Researcher: The target is a bacterial response regulator transcription factor.

Target sequence: MTPIIIIEDDEKIRNYLGALLAGSGEFNLNASFVNAEEAMEFFQCGLGDPVEIVLTDLQLPGMAGSEFISWLKPQRPDIQIMVLSAYDDADHVFKALQAGATGYVLKNTPSTKLVESIIDLRKGGSPMSSQIARKVVMAFQQQVPYVDAKESLSDRENEVLLWLSKGFSYQEIADKLFISIDTVRTHIRNTYEKLHVRNKKEALRKTGYR

Starting minibinder: MVKLYFVTLEEYERMDLESQLSQALRDLQYNYYMYRRNLRDRRRSRELRINIQAIKRMIREVLRRMQ

Folding the sequences together gives this model.
């Protein structure tokens, strides 16, 4: 059975999760803690060596759950960490994921879905609701500069497209670039795939080569 | 073409929608982690940004189909 620990300051929630894990027959609750500091001691003395999964709240007395995750994940990258939280806003979710959390579920998640999410986490997934997933995608959009159409293409792909915009045939382009016509076709295919377009007109419009 | 770290594209395409969402989110997180660690390598960070955009499109499509 998969070794798990829980970090949760609310006794009722901690007991509920323990019973849920025991009833599943899939997981072994190795320990539970009211705060991150106790969990850190557990790992520092070697008792955490067999642990494969951590379930943690972000809102903990003392050290925040995100700080604990940032401390644990670099030294134990093999451990999958799922956050159980009352909060679904983009800031909490993104901060947890940046810290190294693998999944993020709400505390109000029904028990059967919660067990399914922990199984998904064990299999290497990133469990979260579609509502939370939408916020994650938007948050990453703000943090990663957009790559426009020309920048997404290789230098050679841009050269081929430029000559196409000037009305040159595939063979003429092949001659100009000192490559085979089959190589030109490959560049064009790759260009259309990268730009998600079906024809030359769309590719030229999207890149601005018109 | 999107590059998935944890599964092949063929394996991904055979998954149900919930599994696709979970896996695409895992790959998004990994690519973002790698992007942040490679900010000074212009070629590698560009490749990671391109891949992150592709994965975001995959996630949006899965989310649309789940409605």
């Amino acid at each position: 059975m998969t070794p798990i620990i829980i970090i949760e300051d609310d006794e009722k929630i901690r007991n509920y999760l323990g019973a849920l894990l025991a009833g599943s027959g899939e997981f072994n609750l190795n320990a539970s803690f009211v705060n991150a500091e106790e969990a850190m001691e557990f790992f520092q003395c070697g008792l955490g060596d067999p642990v494969e999964i951590v379930l943690t709240d972000l809102q903990l007395p003392g050290m925040a759950g995100s700080e604990f995750i940032s401390w644990l994940k670099p030294q134990r990258p093999d451990i999958q960490i799922m956050v159980l939280s009352a909060y679904d806003d983009a800031d909490h979710v993104f901060k947890a994921l940046q810290a190294g959390a693998t999944g993020y579920v709400l505390k109000n998640t029904p028990s059967t879905k919660l067990v399914e999410s922990i199984i998904d986490l064990r299999k290497g997934g990133s469990p979260m609701s579609s509502q939370i997933a939408r916020k994650v995608v938007m948050a990453f959009q703000q943090q990663v500069p957009y790559v426009d159409a020309k920048e997404s293409l290789s230098d050679r792909e841009n050269e081929v497209l430029l000559w196409l915009s000037k009305g040159f045939s595939y063979q003429e382009i092949a001659d100009k670039l000192f490559i085979s016509i089959d190589t030109v076709r490959t560049h064009i295919r790759n260009t259309y795939e990268k730009l998600h377009v079906r024809n030359k007109k769309e590719a030229l419009r999207k890149t601005g080569y018109r | 073409m999107v590059k998935l770290y944890f599964v092949t594209l063929e394996e991904y395409e055979r998954m149900d929608l919930e599994s696709q969402l979970s896996q695409a989110l895992r790959d998004l997180q990994y690519n973002y982690y790698m992007y942040r660690r490679n900010l000074r390598d212009r070629r590698r960070s560009r490749e990671l940004r391109i891949n992150i955009q592709a994965i975001k499109r995959m996630i949006r499509e899965v989310l649309r189909r789940m409605q």

Modeller: All the structures and binding outcomes we discuss are computed by a prediction model, and none is measured in a laboratory.

Researcher: What does the binder substitution Q53V do?

Modeller: It makes binding much less likely, by the model. Gln53, on binder helix 3, rests against target Tyr146 and Val147 and hydrogen-bonds to the latter's backbone. With valine, no reliable complex emerges. A short side chain that branches near the backbone may fit poorly here.

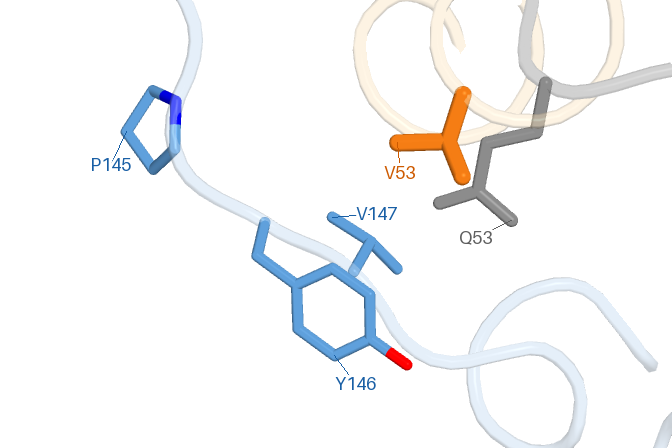
Q53V beside target Pro145, Tyr146 and Val147, with the old side chain gray, the new one orange and target residues blue. Only one of the repeated predictions is pictured each time, with dashes for its possible hydrogen bonds; some don't hold up in repeat predictions, and the text doesn't count them.

Researcher: And R49I, a turn away on that helix?

Modeller: The model finds this candidate less likely to bind than the start. Isoleucine keeps arginine's packing against target Val144, Pro145 and Val147 but loses the salt bridge to target Glu151, which suggests the charge is useful. Binder Gln53 also stops packing against target Val147.

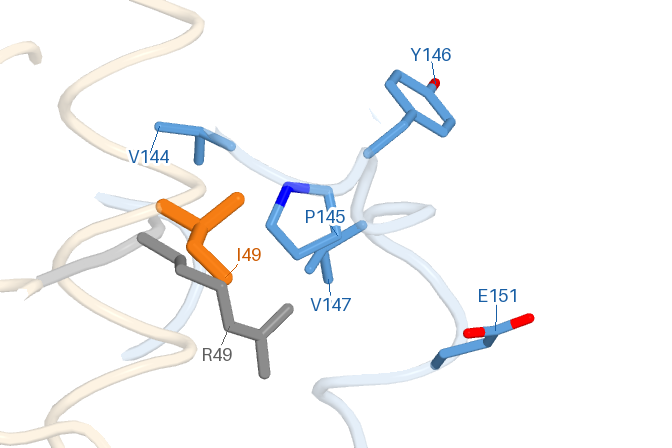
R49I with target Val144, Pro145, Val147 and Glu151.

Researcher: What about L63D, near the end of helix 3?

Modeller: Predicted binding becomes far less likely. Leucine lies against target Ser130, Ala133 and Arg134, whereas the aspartate candidate cannot be placed with confidence. Burying a charge in place of a nonpolar side chain is probably costly, even near an arginine.

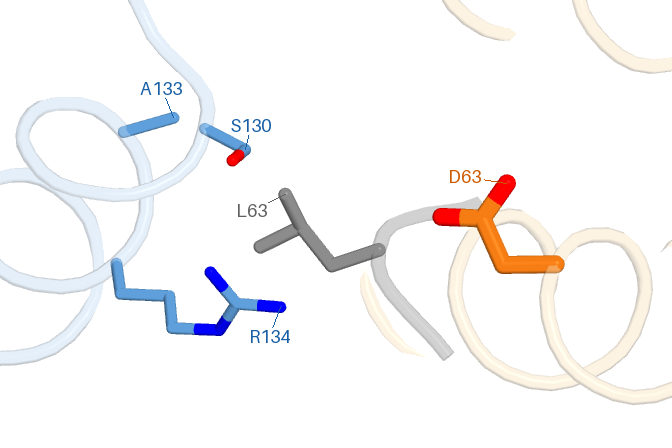
L63D overlaid on the earlier design's pose, beside target Ser130, Ala133 and Arg134.

Researcher: How does S22T fare, on helix 2?

Modeller: It is much less likely to bind, by the model. Binder Ser22 hydrogen-bonds to target Asp120 and the backbone of target Ser126, including a bond between the two backbones. Threonine gives no dependable pose to inspect. It retains a hydroxyl, but its extra methyl may crowd this close approach.

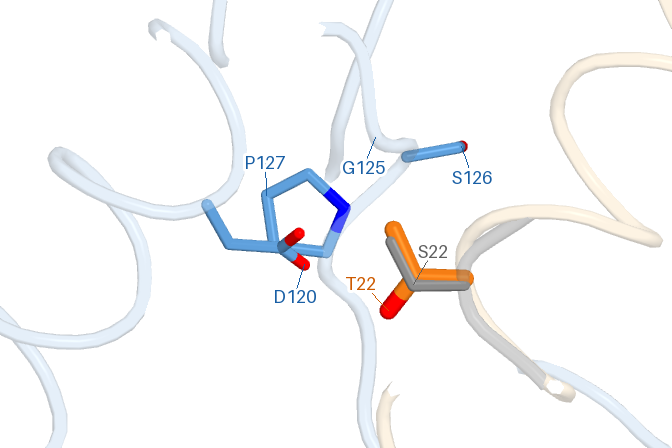
S22T overlaid on the earlier design's pose, beside target Asp120, Gly125, Ser126 and Pro127.

Researcher: What happens with Q29L, further along helix 2?

Modeller: Binding becomes more likely in the prediction, and this is now the working design. Glutamine's hydrogen bond to target Ser126 gives way to leucine packing against target Leu97, Thr102 and Phe140. Covering that largely nonpolar patch plausibly outweighs the lost bond. Elsewhere, binder Leu9 gains contacts, while binder Tyr32 and Arg46 lose some.

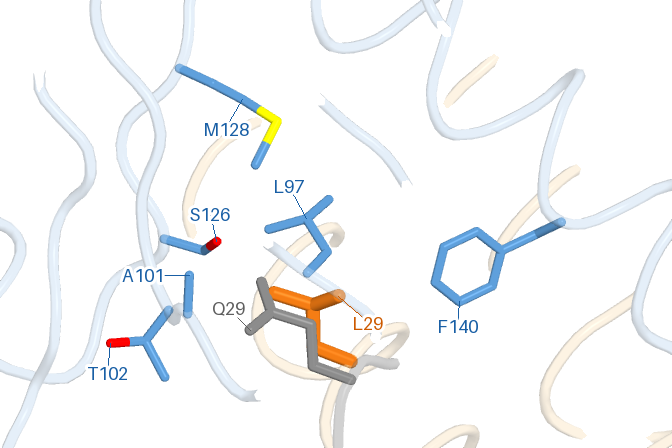
Q29L among target Leu97, Thr102, Ser126 and Phe140.

Researcher: And S22G+I59V+L63V on top of that?

Modeller: The model rates it far less likely to bind than the working design and finds no convincing arrangement. Glycine removes binder Ser22's hydroxyl, while the valines shorten binder Ile59, which meets target Val137, and binder Leu63. Lost hydrogen bonding and looser packing could both contribute, but their effects cannot be separated.

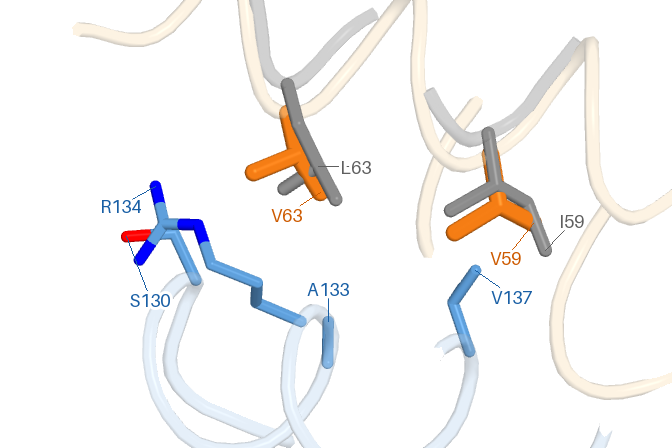
I59V and L63V with target Ser130, Ala133, Arg134 and Val137.

Researcher: What does K56L do in the middle of helix 3?

Modeller: This candidate is predicted to be more likely to bind, so Leu56 is carried forward with Leu29. Lysine touches only target Val137, while leucine also reaches Phe140 and Gln141, apparently suiting this mostly hydrophobic surface. Binder Arg49 regains its salt bridge to target Glu151, and binder Leu9's new contacts disappear.

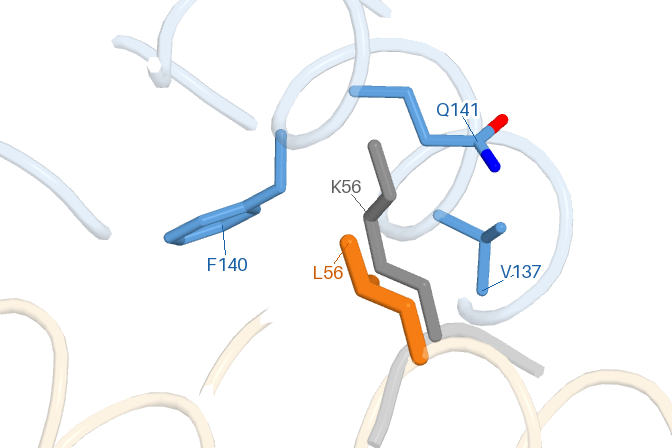
K56L beside target Val137, Phe140 and Gln141.

Researcher: How about R46H+Q53W+L56Y, all on that helix?

Modeller: Together they make binding less likely, by the model. Binder His46 loses arginine's hold on target Glu151. Tryptophan shifts from target Val147 toward Gln141 and Pro145, and tyrosine leaves target Val137. Both aromatics form hydrogen bonds to the target backbone, but binder Arg49's salt bridge is lost. No single substitution can be blamed.

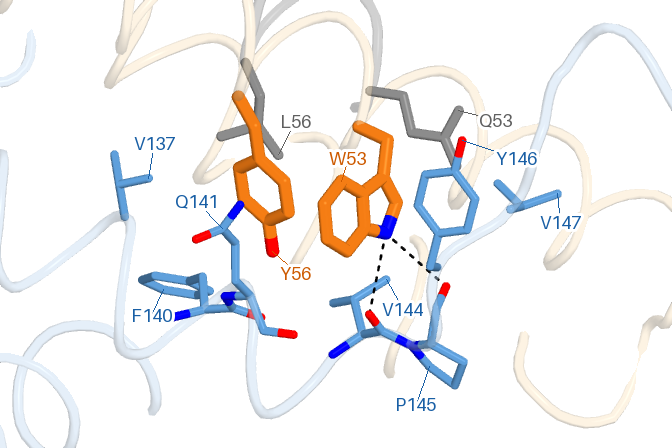
Q53W and L56Y with target Val137, Phe140, Gln141, Pro145 and Tyr146.

Researcher: And L25F+L29P+I59N?

Modeller: The modelled chance of binding falls sharply. Binder Phe25 keeps leucine's contact with target Met128 and adds Ala133 and Val136. However, proline retains only target Leu97 from binder Leu29's patch, and asparagine scarcely reaches target Val137. Proline may also distort helix 2, though the combination hides each substitution's share.

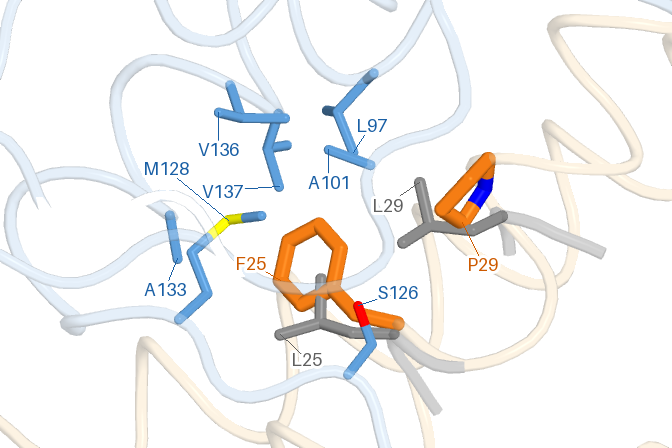
L25F and L29P among target Leu97, Met128, Ala133 and Val136.

Researcher: What comes of R26L alone?

Modeller: It is far less likely to bind, according to the model. Arg26, on binder helix 2, lies along a target loop, hydrogen-bonding with Gly124 and Ser126. Leucine only grazes those residues. The loop seems to need a polar partner.

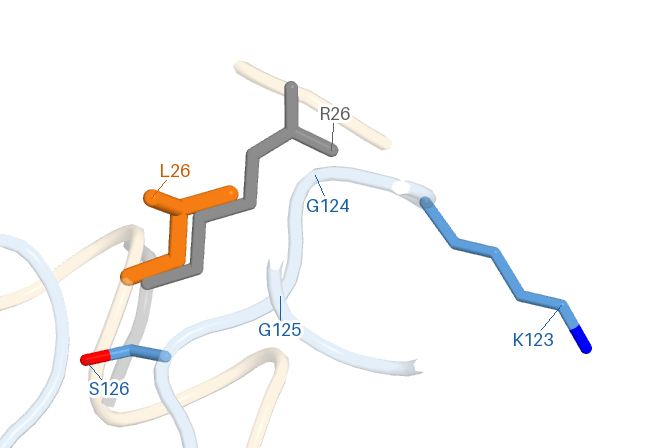
R26L beside target Lys123, Gly124, Gly125 and Ser126.

Researcher: Back at binder position 53, what about Q53I?

Modeller: The prediction makes it less likely to bind than the working design. Isoleucine still meets target Val147 but loses the backbone hydrogen bond and the contact with target Tyr146. Binder Arg49 also loses a bond to target Pro145's backbone. Like valine, isoleucine branches early and may be the wrong shape to reach the tyrosine.

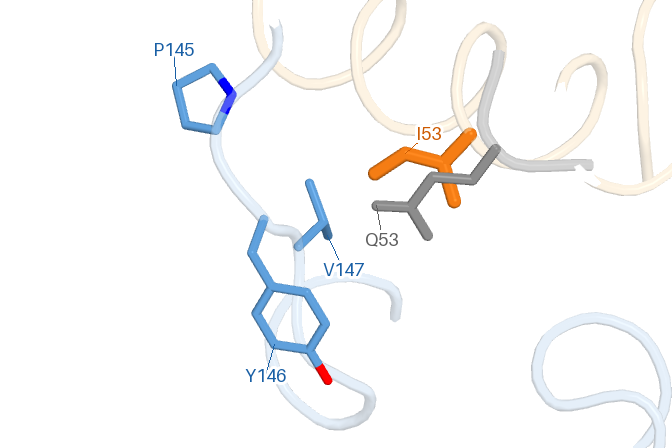
Q53I with target Pro145, Tyr146 and Val147.

Researcher: And D27E+Y33W+Q53H?

Modeller: By the model, this candidate is more likely to bind, and all three substitutions enter the working design. Binder His53 keeps target Tyr146, trades Val147 for Gln141 and Val144, and hydrogen-bonds to Val144's backbone. Binder Tyr35 and Arg46 pick up target Val144 and Val147, respectively. Positions 27 and 33 on binder helix 2 make no consistent target contact before or after. Histidine therefore offers the most visible explanation, but its contribution is not isolated.

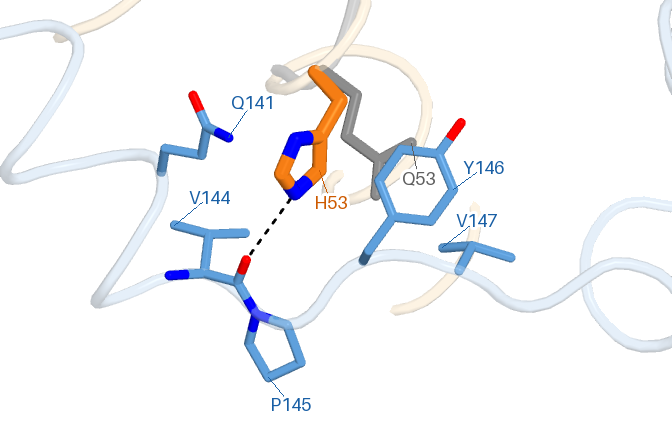
Q53H among target Gln141, Val144, Tyr146 and Val147.

Researcher: What if L56K restores the original lysine?

Modeller: Binding is then less likely in the model, so leucine stays. Lysine touches target Val137 and Gln141 but misses Phe140, and a new salt bridge from binder Arg43 to target Asp155 does not compensate. Changes in both directions now suggest that nonpolar contact with target Phe140 helps.

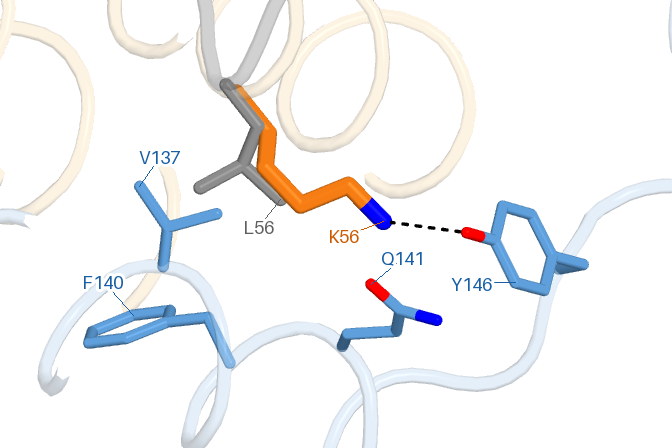
L56K beside target Val137, Phe140 and Gln141.

Researcher: How does R26S compare?

Modeller: It is about equally likely to bind, by the model, and the working design keeps arginine. Serine preserves the hydrogen bond to target Gly124's backbone and also bonds with target Ser126. Taken with the leucine result, this suggests that hydrogen bonding matters more here than length or charge.

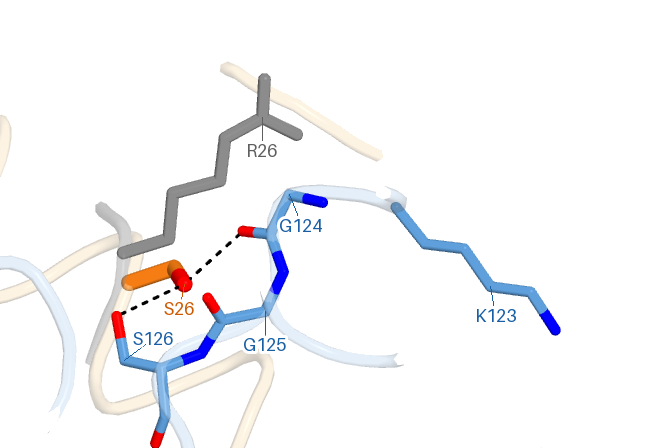
R26S with target Lys123, Gly124, Gly125 and Ser126.

Researcher: What about L28M+R46E+L63F?

Modeller: That combination comes out much less likely to bind in the prediction. Methionine keeps binder Leu28's contact with target Phe140, while phenylalanine exchanges target Ser130 for Val137. Glutamate loses arginine's packing and hydrogen bond with target Glu151 and only brushes Val147. Charge repulsion and the bulkier ring are possible causes, neither tested alone.

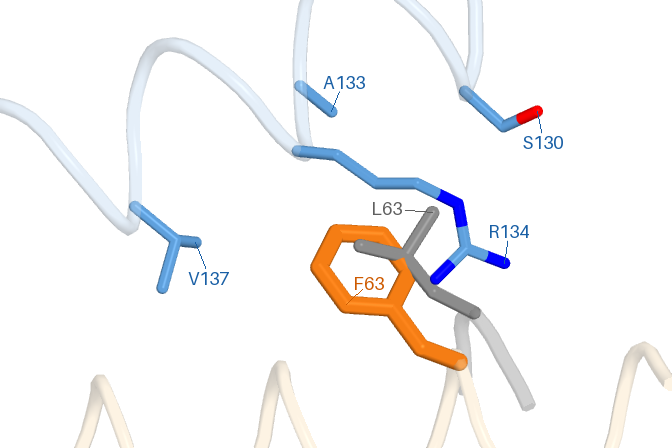
L63F beside target Ser130, Ala133, Arg134 and Val137.

Researcher: And H53F?

Modeller: The predicted likelihood of binding is essentially unchanged, so histidine stays. Phenylalanine keeps the packing against target Gln141, Val144 and Tyr146 and adds Pro145, without histidine's hydrogen bond. That bond appears dispensable when a ring covers this surface.

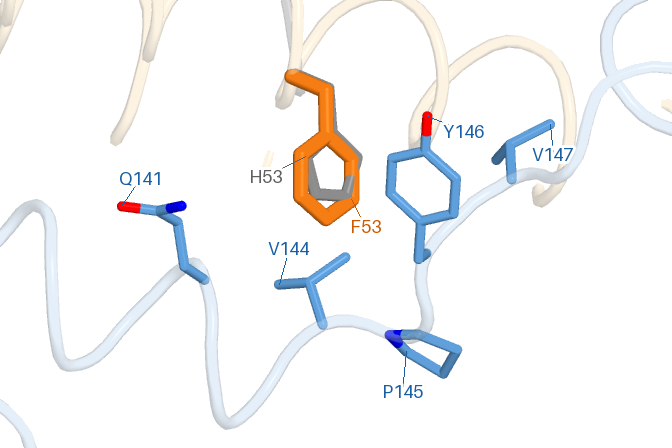
H53F among target Gln141, Val144, Pro145 and Tyr146.

Researcher: Which design is best overall?

Modeller: The one carrying D27E+Q29L+Y33W+Q53H+K56L. By the model, it is far more likely to bind than the start, and its interface is predicted with confidence.

Final sequence: MVKLYFVTLEEYERMDLESQLSQALRELLYNYWMYRRNLRDRRRSRELRINIHAILRMIREVLRRMQ

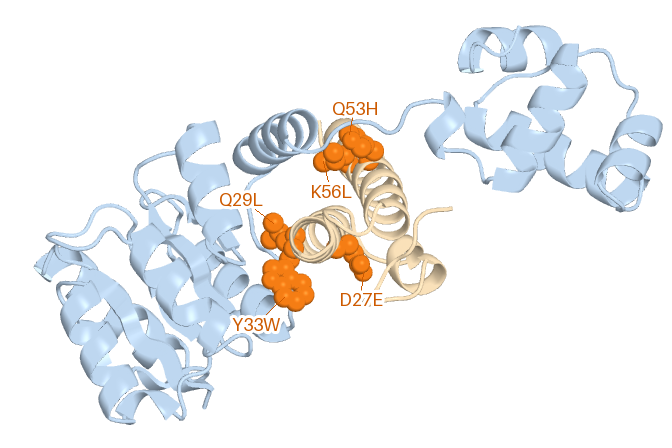
The whole final complex, with the target pale blue, the binder pale orange and side chains that differ from the start as orange spheres.

Researcher: What does this target want from a binder?

Modeller: The predictions favor a nonpolar center with polar anchors on either side. Leucines at binder positions 29 and 56 cover target Phe140 and its neighbors, and binder Leu63 extends the packing to target Ala133. Binder Leu25, Leu28 and Ile59 fill out that face, though none is varied alone.

At the target loop around Gly124 and Ser126, the model favors serine at binder position 22 and a hydrogen-bonding residue, arginine or serine, at 26. On the other side, it favors histidine or phenylalanine at 53 against target Tyr146, and arginine at 49, possibly also at 46, near target Glu151.

The predictions argue against threonine at 22, valine or isoleucine at 53, and burying lysine at 56 or aspartate at 63. Proline within helix 2 is suspect too. Added hydrophobicity is expected to help where it meets a nonpolar patch, and to hurt where it removes a polar anchor without adding packing, as at 26 and 49.